Substitutions in a minibinder against a DinB superfamily protein

The target was a DinB superfamily protein from Bacteroidota.

Target sequence: MTSSELIVNEFKRRVFVESYSRIFKCLSMISDEELWFTPNKNTPSIGSLVLHLCGNGKQWIVCGIGSAADHRDRDREFEKHLNIKKSELVFVMENLKVQITEVLHSIKDEDLHQSKQIQGMDENVFSVLVHVLEHFSYHTGQITTLTKIITNKQTGYYQDIGL

Starting binder sequence: RLDDFARRLAEAFEAFKNSGGSPDPKEALEEEIVELLVEYRADDDVDLEEFKELLKMIKEALQALRSNN

The two are predicted to dock like this:
């Protein structure tokens, strides 16, 4: 297995299997109105965190590696979007998965060290993948905490394997 | 399978359209969209092109839901 195959497979496992499953579980536990709940002015809602994850993933991978035009408006990710429902957020996430998967299919070993400029930062293809992976995990933890605050229920991520 | 998911979506979408956007069929369509996306996502045997076709059908249903607001 090549280095590019290893990092691409790990990215898919951590983001599209683990983080996606956890986020979708949290979305199933809350109402459309609760998407936009904030415990205080300085804490983003679950809805905003999902939009933020998708905006980051699109900008860093689809635009940064894949050369799509970057039209991200980061500030709007943190506004209240009371007209946006869970069905729309799930669709945005699945559409992002398709777009990222198409980019991941094109990555070869020689591409991993290729320099990229993203959000004014010096990156390479390898560090972009690690960043988006880490970023999903970080905010999935926040979404999990907010879900427990809203519902006062366990999310049960490890129930199927007895942990 | 894509065929089963397409049939379930089409049935919920037709009920919504035939109701003229009544609240119960509208909510049922919204719930079916989420269920299909979650169920279909868990099936690693489905190829990328089939999944893109499902997403197109779901996008049409979402557009109809927004137009009924």

All structures and binding effects described here were computed, not measured.

The first mutant combined I33N/L37M in binder helix 2 with K52Q/L62Q in helix 3. The starting design could not be placed reliably on the target, so the original residues had no assignable partners. Once these substitutions were made, the predicted interaction was undermined. The mutant also lacked a dependable placement, leaving the loss unexplained, and it was discarded.

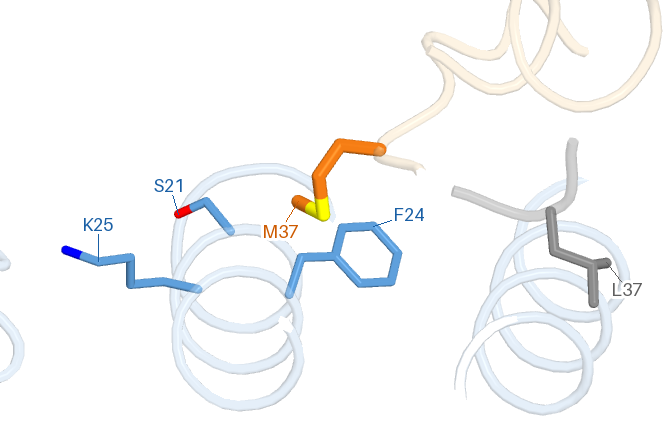
Overlay of L37M near target Ser21, Phe24 and Lys25, with the old side chain gray, the new one orange and target residues blue. The close-ups each come from a single predicted structure, whose polar contacts are dashed; the text goes by what most predictions agree on, which may be fewer bonds.

L48G removed the side chain of binder Leu48, a helix 3 residue whose contacts were uncertain. Predicted affinity for this mutant went down, and leucine was retained. No clear binding mode emerged, although glycine's flexibility may have destabilized the helix.

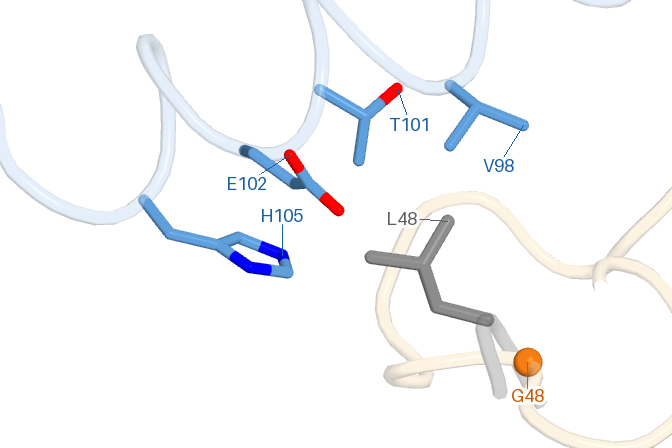
L48G with target Val98, Thr101, Glu102 and His105.

E27A removed a negative charge from binder helix 2, where Glu27 had no established partner. It appeared inconsequential for predicted binding. Ala27 made no consistent contact with the target, and the starting design remained the best design so far.

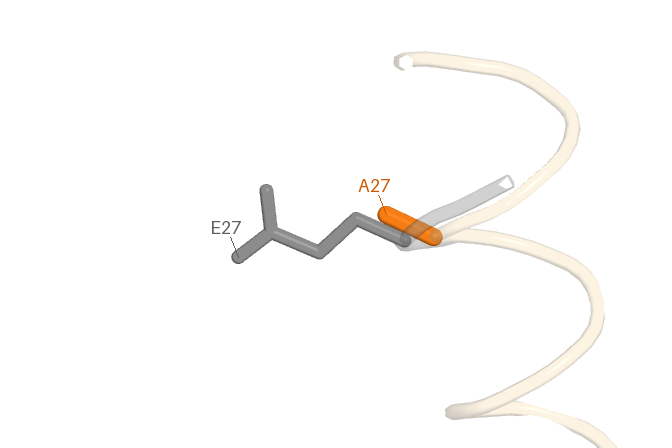
E27A, with no target residue close enough to be drawn.

E30L/L37Q/L48A/L55H replaced a glutamate and three leucines across binder helices 2 and 3, none with defined contacts. This mutant was expected to bind more weakly than the starting design and was set aside. Its position on the target was too uncertain to suggest a cause.

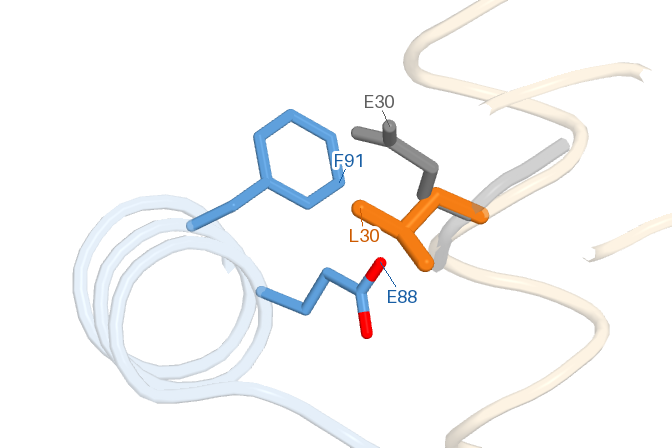
Overlay of E30L near target Glu88 and Phe91.

I58M/L62V exchanged two hydrophobic residues of binder helix 3, again without known partners, for others of different shape. With both changes in place, the modelled interaction was weakened, and neither was kept. There were no trustworthy contacts to account for the result.

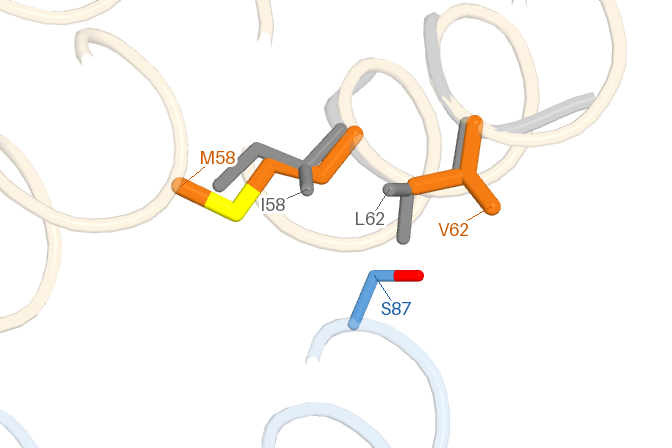
Overlay of I58M/L62V near target Ser87.

V34I/R41H enlarged Val34 and replaced the long, charged Arg41 with histidine, at helix 2 positions whose contacts were unresolved. Predicted affinity rose sharply, and this mutant became the best design so far. The binder now adopted a well-defined position, with its Ile34 against target Lys86, Ser87 and Val90. Binder His41 nestled among target Phe16, Tyr20, Phe24, Glu94 and Lys97, forming hydrogen bonds to the last two and to the Phe16 backbone. An imidazole ring can both pack against aromatic groups and make directional hydrogen bonds, which probably suited this mixed pocket. Because the substitutions came together, however, neither could be credited alone.

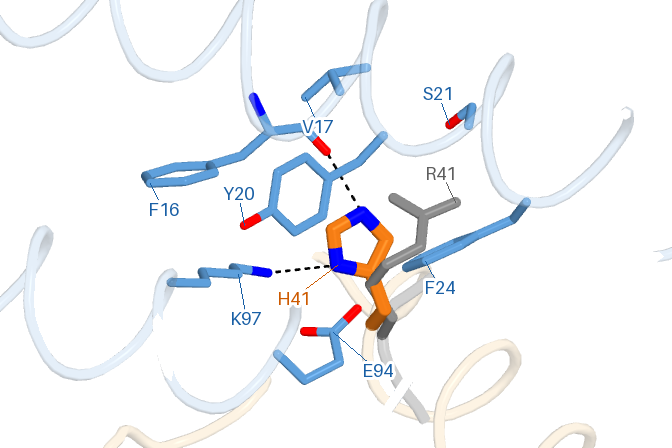
R41H with target Phe16, Tyr20, Phe24, Glu94 and Lys97.

I33N/H41M altered binder Ile33, which rested on target Ser87, and His41 in the aromatic pocket. The pair appeared highly detrimental to predicted binding and was rejected. The binder no longer had a reliable placement. Methionine could not reproduce the ring's hydrogen bonds, a plausible cause, but asparagine is a poor helix former and may also have contributed.

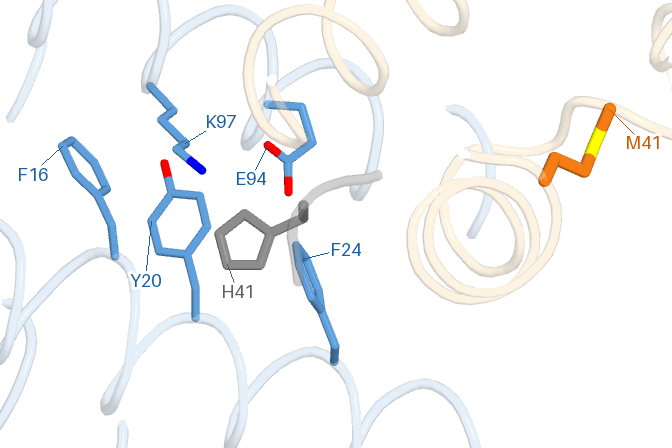
Overlay of H41M with target Phe16, Tyr20, Phe24, Glu94 and Lys97.

I58V shortened binder Ile58, which touched target Phe91 from helix 3. The mutant was expected to bind more strongly than the best design so far and was carried forward. Val58 met the same aromatic ring, so the contacts did not explain the gain. The smaller hydrophobic group may simply have fitted more comfortably.

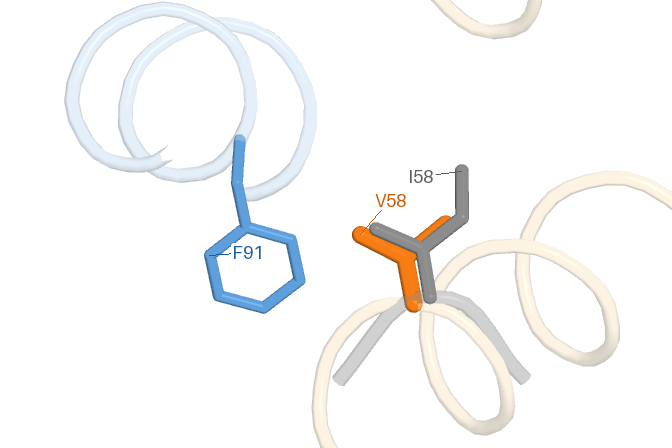
I58V beside target Phe91.

E30H replaced binder Glu30 in helix 2, which formed a salt bridge with target Lys85 but also lay near the negative charge of target Asp32. Once this substitution was made, the predicted interaction was strengthened, and it was adopted. His30 still lay against target Lys85 and gained a hydrogen bond to target Ser87. That bond, together with relief of the charge repulsion, presumably outweighed the lost salt bridge.

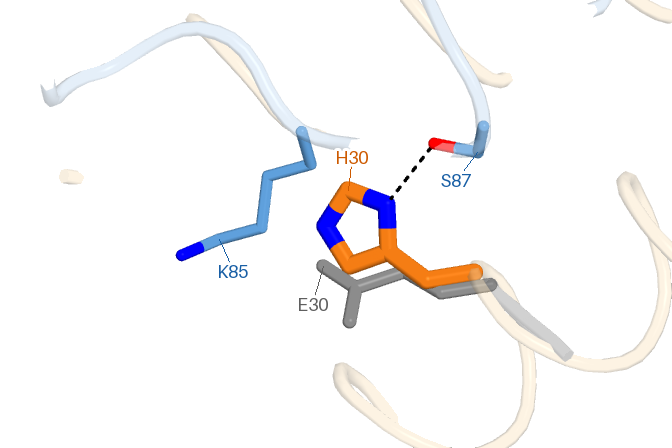
E30H with target Lys85 and Ser87.

L37K introduced a charge in helix 2 where binder Leu37 contacted target Val90 and Phe91. Predicted affinity fell steeply, so leucine stayed. The mutant could not be positioned with confidence. Burying lysine against these nonpolar side chains would strip water from its charged group with little compensation, which probably disrupted the interface.

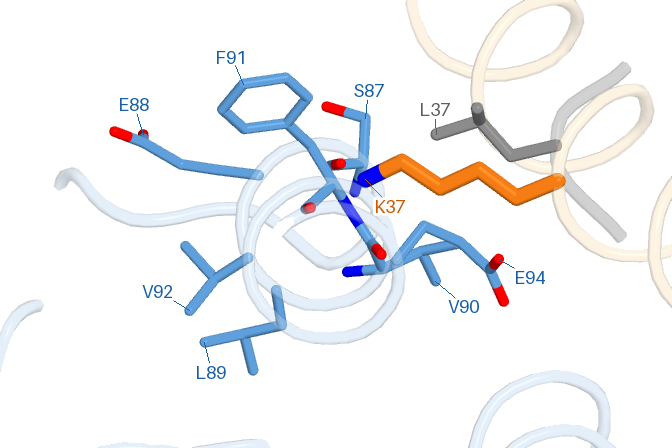
Overlay of L37K with target residues including Val90, Phe91 and Glu94.

K59G removed the side chain of binder Lys59, another helix 3 neighbor of target Phe91. The change appeared to matter little for computed binding and was not adopted. Gly59 only grazed the ring, and binder Leu62 lost its contact with target Ser87, suggesting that neither interaction contributed much.

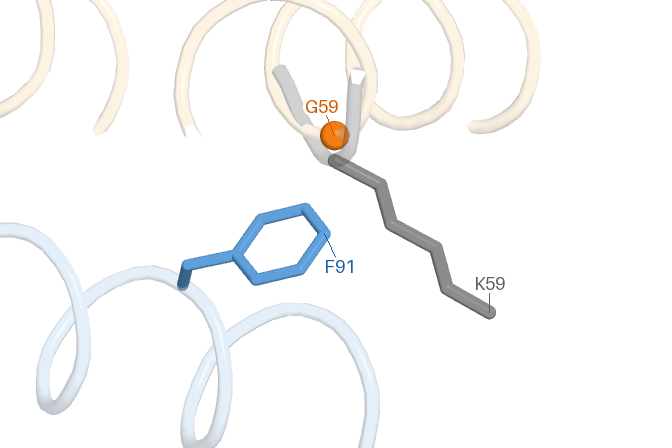
K59G beside target Phe91.

E49D/F51R/K56A/K59G changed four residues of binder helix 3. Glu49 lay near the like charge of target Glu102, Phe51 contacted target Glu94 and Val98, Lys56 had no regular partner, and Lys59 touched target Phe91. The mutant was predicted to bind more strongly than the best design so far, and all four substitutions were carried forward.

Binder Asp49 and Ala56 made no persistent contacts, Gly59 just brushed target Phe91, and Arg51 lay against target Val98 despite the nearby positive charge of target Lys97. Elsewhere, binder Leu37 gained contact with target Glu94, binder Leu48 reached target Glu102, and binder His41 added a backbone hydrogen bond to target Lys97. Binder Lys52, Leu55 and Leu62 lost packing against target Glu102, Val98 and Ser87, respectively. Reduced repulsion at position 49 or a resettling of the helices might have helped, but no single substitution could be credited, and K59G alone had been neutral.

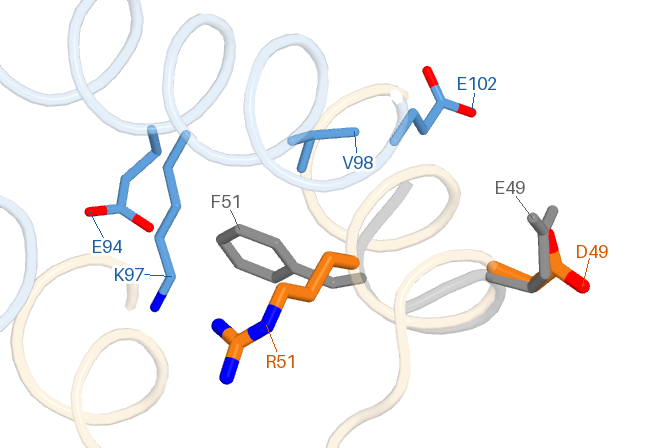
E49D/F51R with target Glu94, Lys97, Val98 and Glu102.

K17V replaced Lys17 in binder helix 1, a residue that did not steadily engage the target. With this substitution made, the predicted interaction was essentially preserved. Val17 likewise found no partner, consistent with a position outside the interface, and the change was not kept.

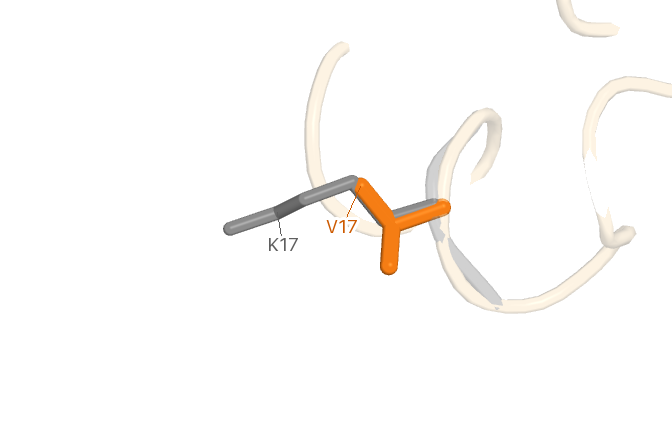
K17V, with no target residue near enough to show.

E35D shortened binder Glu35, a helix 2 residue without lasting target contacts. Predicted affinity stayed about the same, and glutamate was retained. Asp35 carried the same charge and was equally uninvolved, which probably explained the result.

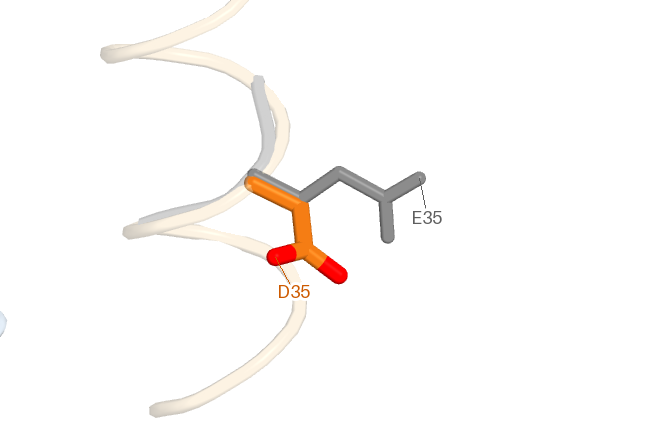
E35D, with no target residue within drawing distance.

K52R altered binder Lys52 in helix 3, which lay against target Val98 and formed a salt bridge with target Glu102. It appeared neutral for predicted binding and was not carried forward. Arg52 reproduced both interactions, suggesting that either long, positively charged side chain could serve here.

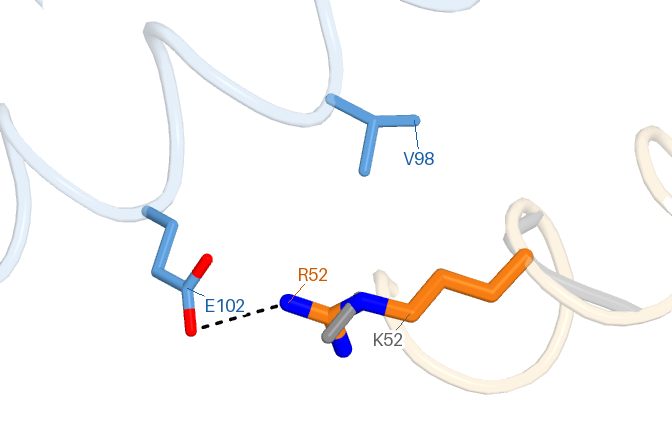
K52R with target Val98 and Glu102.

D24K reversed the charge of binder Asp24 in helix 2, which had no stable contact with the target. The mutant was expected to bind on par with the best design so far, which remained unchanged. Lys24 found no partner either, so its charge was probably too remote to matter.

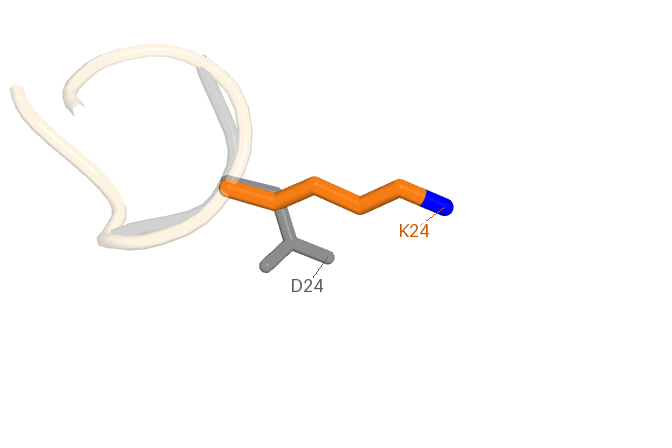
D24K, with no target residue close enough to appear.

L37Y/H41W/V58S/L62W changed both contacting helices. Binder Leu37 touched target Val90, Phe91 and Glu94, and binder His41 occupied the aromatic pocket. Binder Val58 and Leu62 both met target Phe91, with Leu62 also reaching target Glu88. Once these substitutions were made, the predicted interaction was severely undermined, and the mutant was discarded. No reliable binding mode remained. Three bulkier rings may have crowded the interface while serine removed hydrophobic packing, but their effects could not be separated.

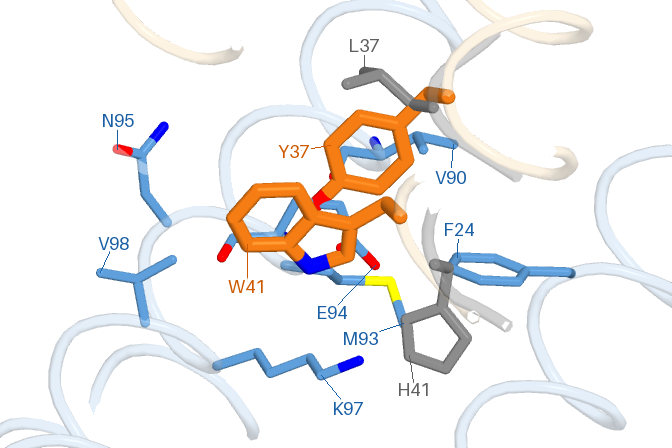
Overlay of L37Y/H41W with target residues including Phe24, Val90, Glu94 and Lys97.

L62Y placed an aromatic ring in helix 3 where binder Leu62 contacted target Glu88 and Phe91. Predicted affinity went down, and leucine was kept. Tyr62 retained both partners, packed against and hydrogen bonded to target Ser87, and bonded to the backbone of target Ser87 and Glu88. These added contacts did not explain the loss. Accommodating the larger ring and desolvating its hydroxyl may have cost more than the bonds returned.

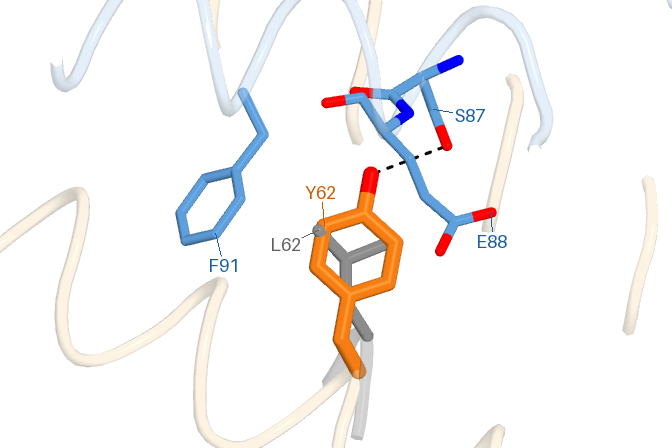
L62Y with target Ser87, Glu88 and Phe91.

The best design overall carried E30H/V34I/R41H/E49D/F51R/K56A/I58V/K59G. It had a confidently modelled interface and was predicted to bind far better than the starting design.

Final binder sequence: RLDDFARRLAEAFEAFKNSGGSPDPKEALHEEIIELLVEYHADDDVDLDERKELLAMVGEALQALRSNN

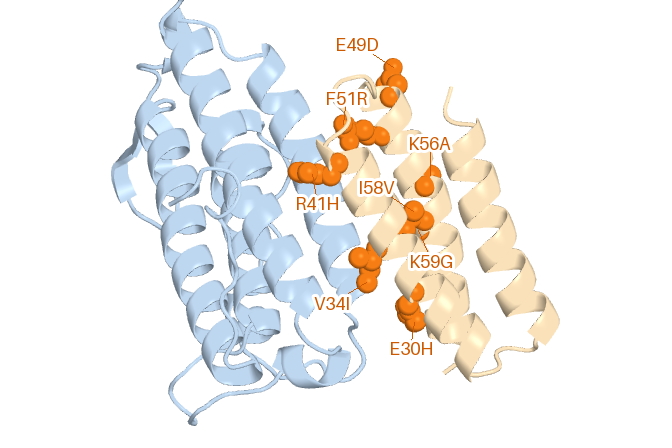
The final complex, with the target pale blue, the binder pale orange and side chains that differ from the start as orange spheres.

The predictions favored a binder that laid two helices over the hydrophobic surface formed by target Val90, Phe91 and Val98. On binder helix 2, they favored histidine at position 41 for the pocket of target Phe16, Tyr20, Phe24, Glu94 and Lys97, together with isoleucine at 34 and leucine at 37. Binder Ile33 and Val38 added packing against target Ser87 and Phe24, respectively. At binder position 30, near target Asp32, a hydrogen-bonding histidine was preferred to glutamate.

On binder helix 3, the favored arrangement placed aliphatic Leu55, Val58 and Leu62 around target Phe91, and Leu48 against target Val98. Lysine or arginine at binder position 52 paired with target Glu102, and binder Arg66, which was never varied, paired with target Glu88. The predictions argued against lysine at binder position 37, glycine at 48 and tyrosine at 62, and, from combined substitutions only, against replacing His41.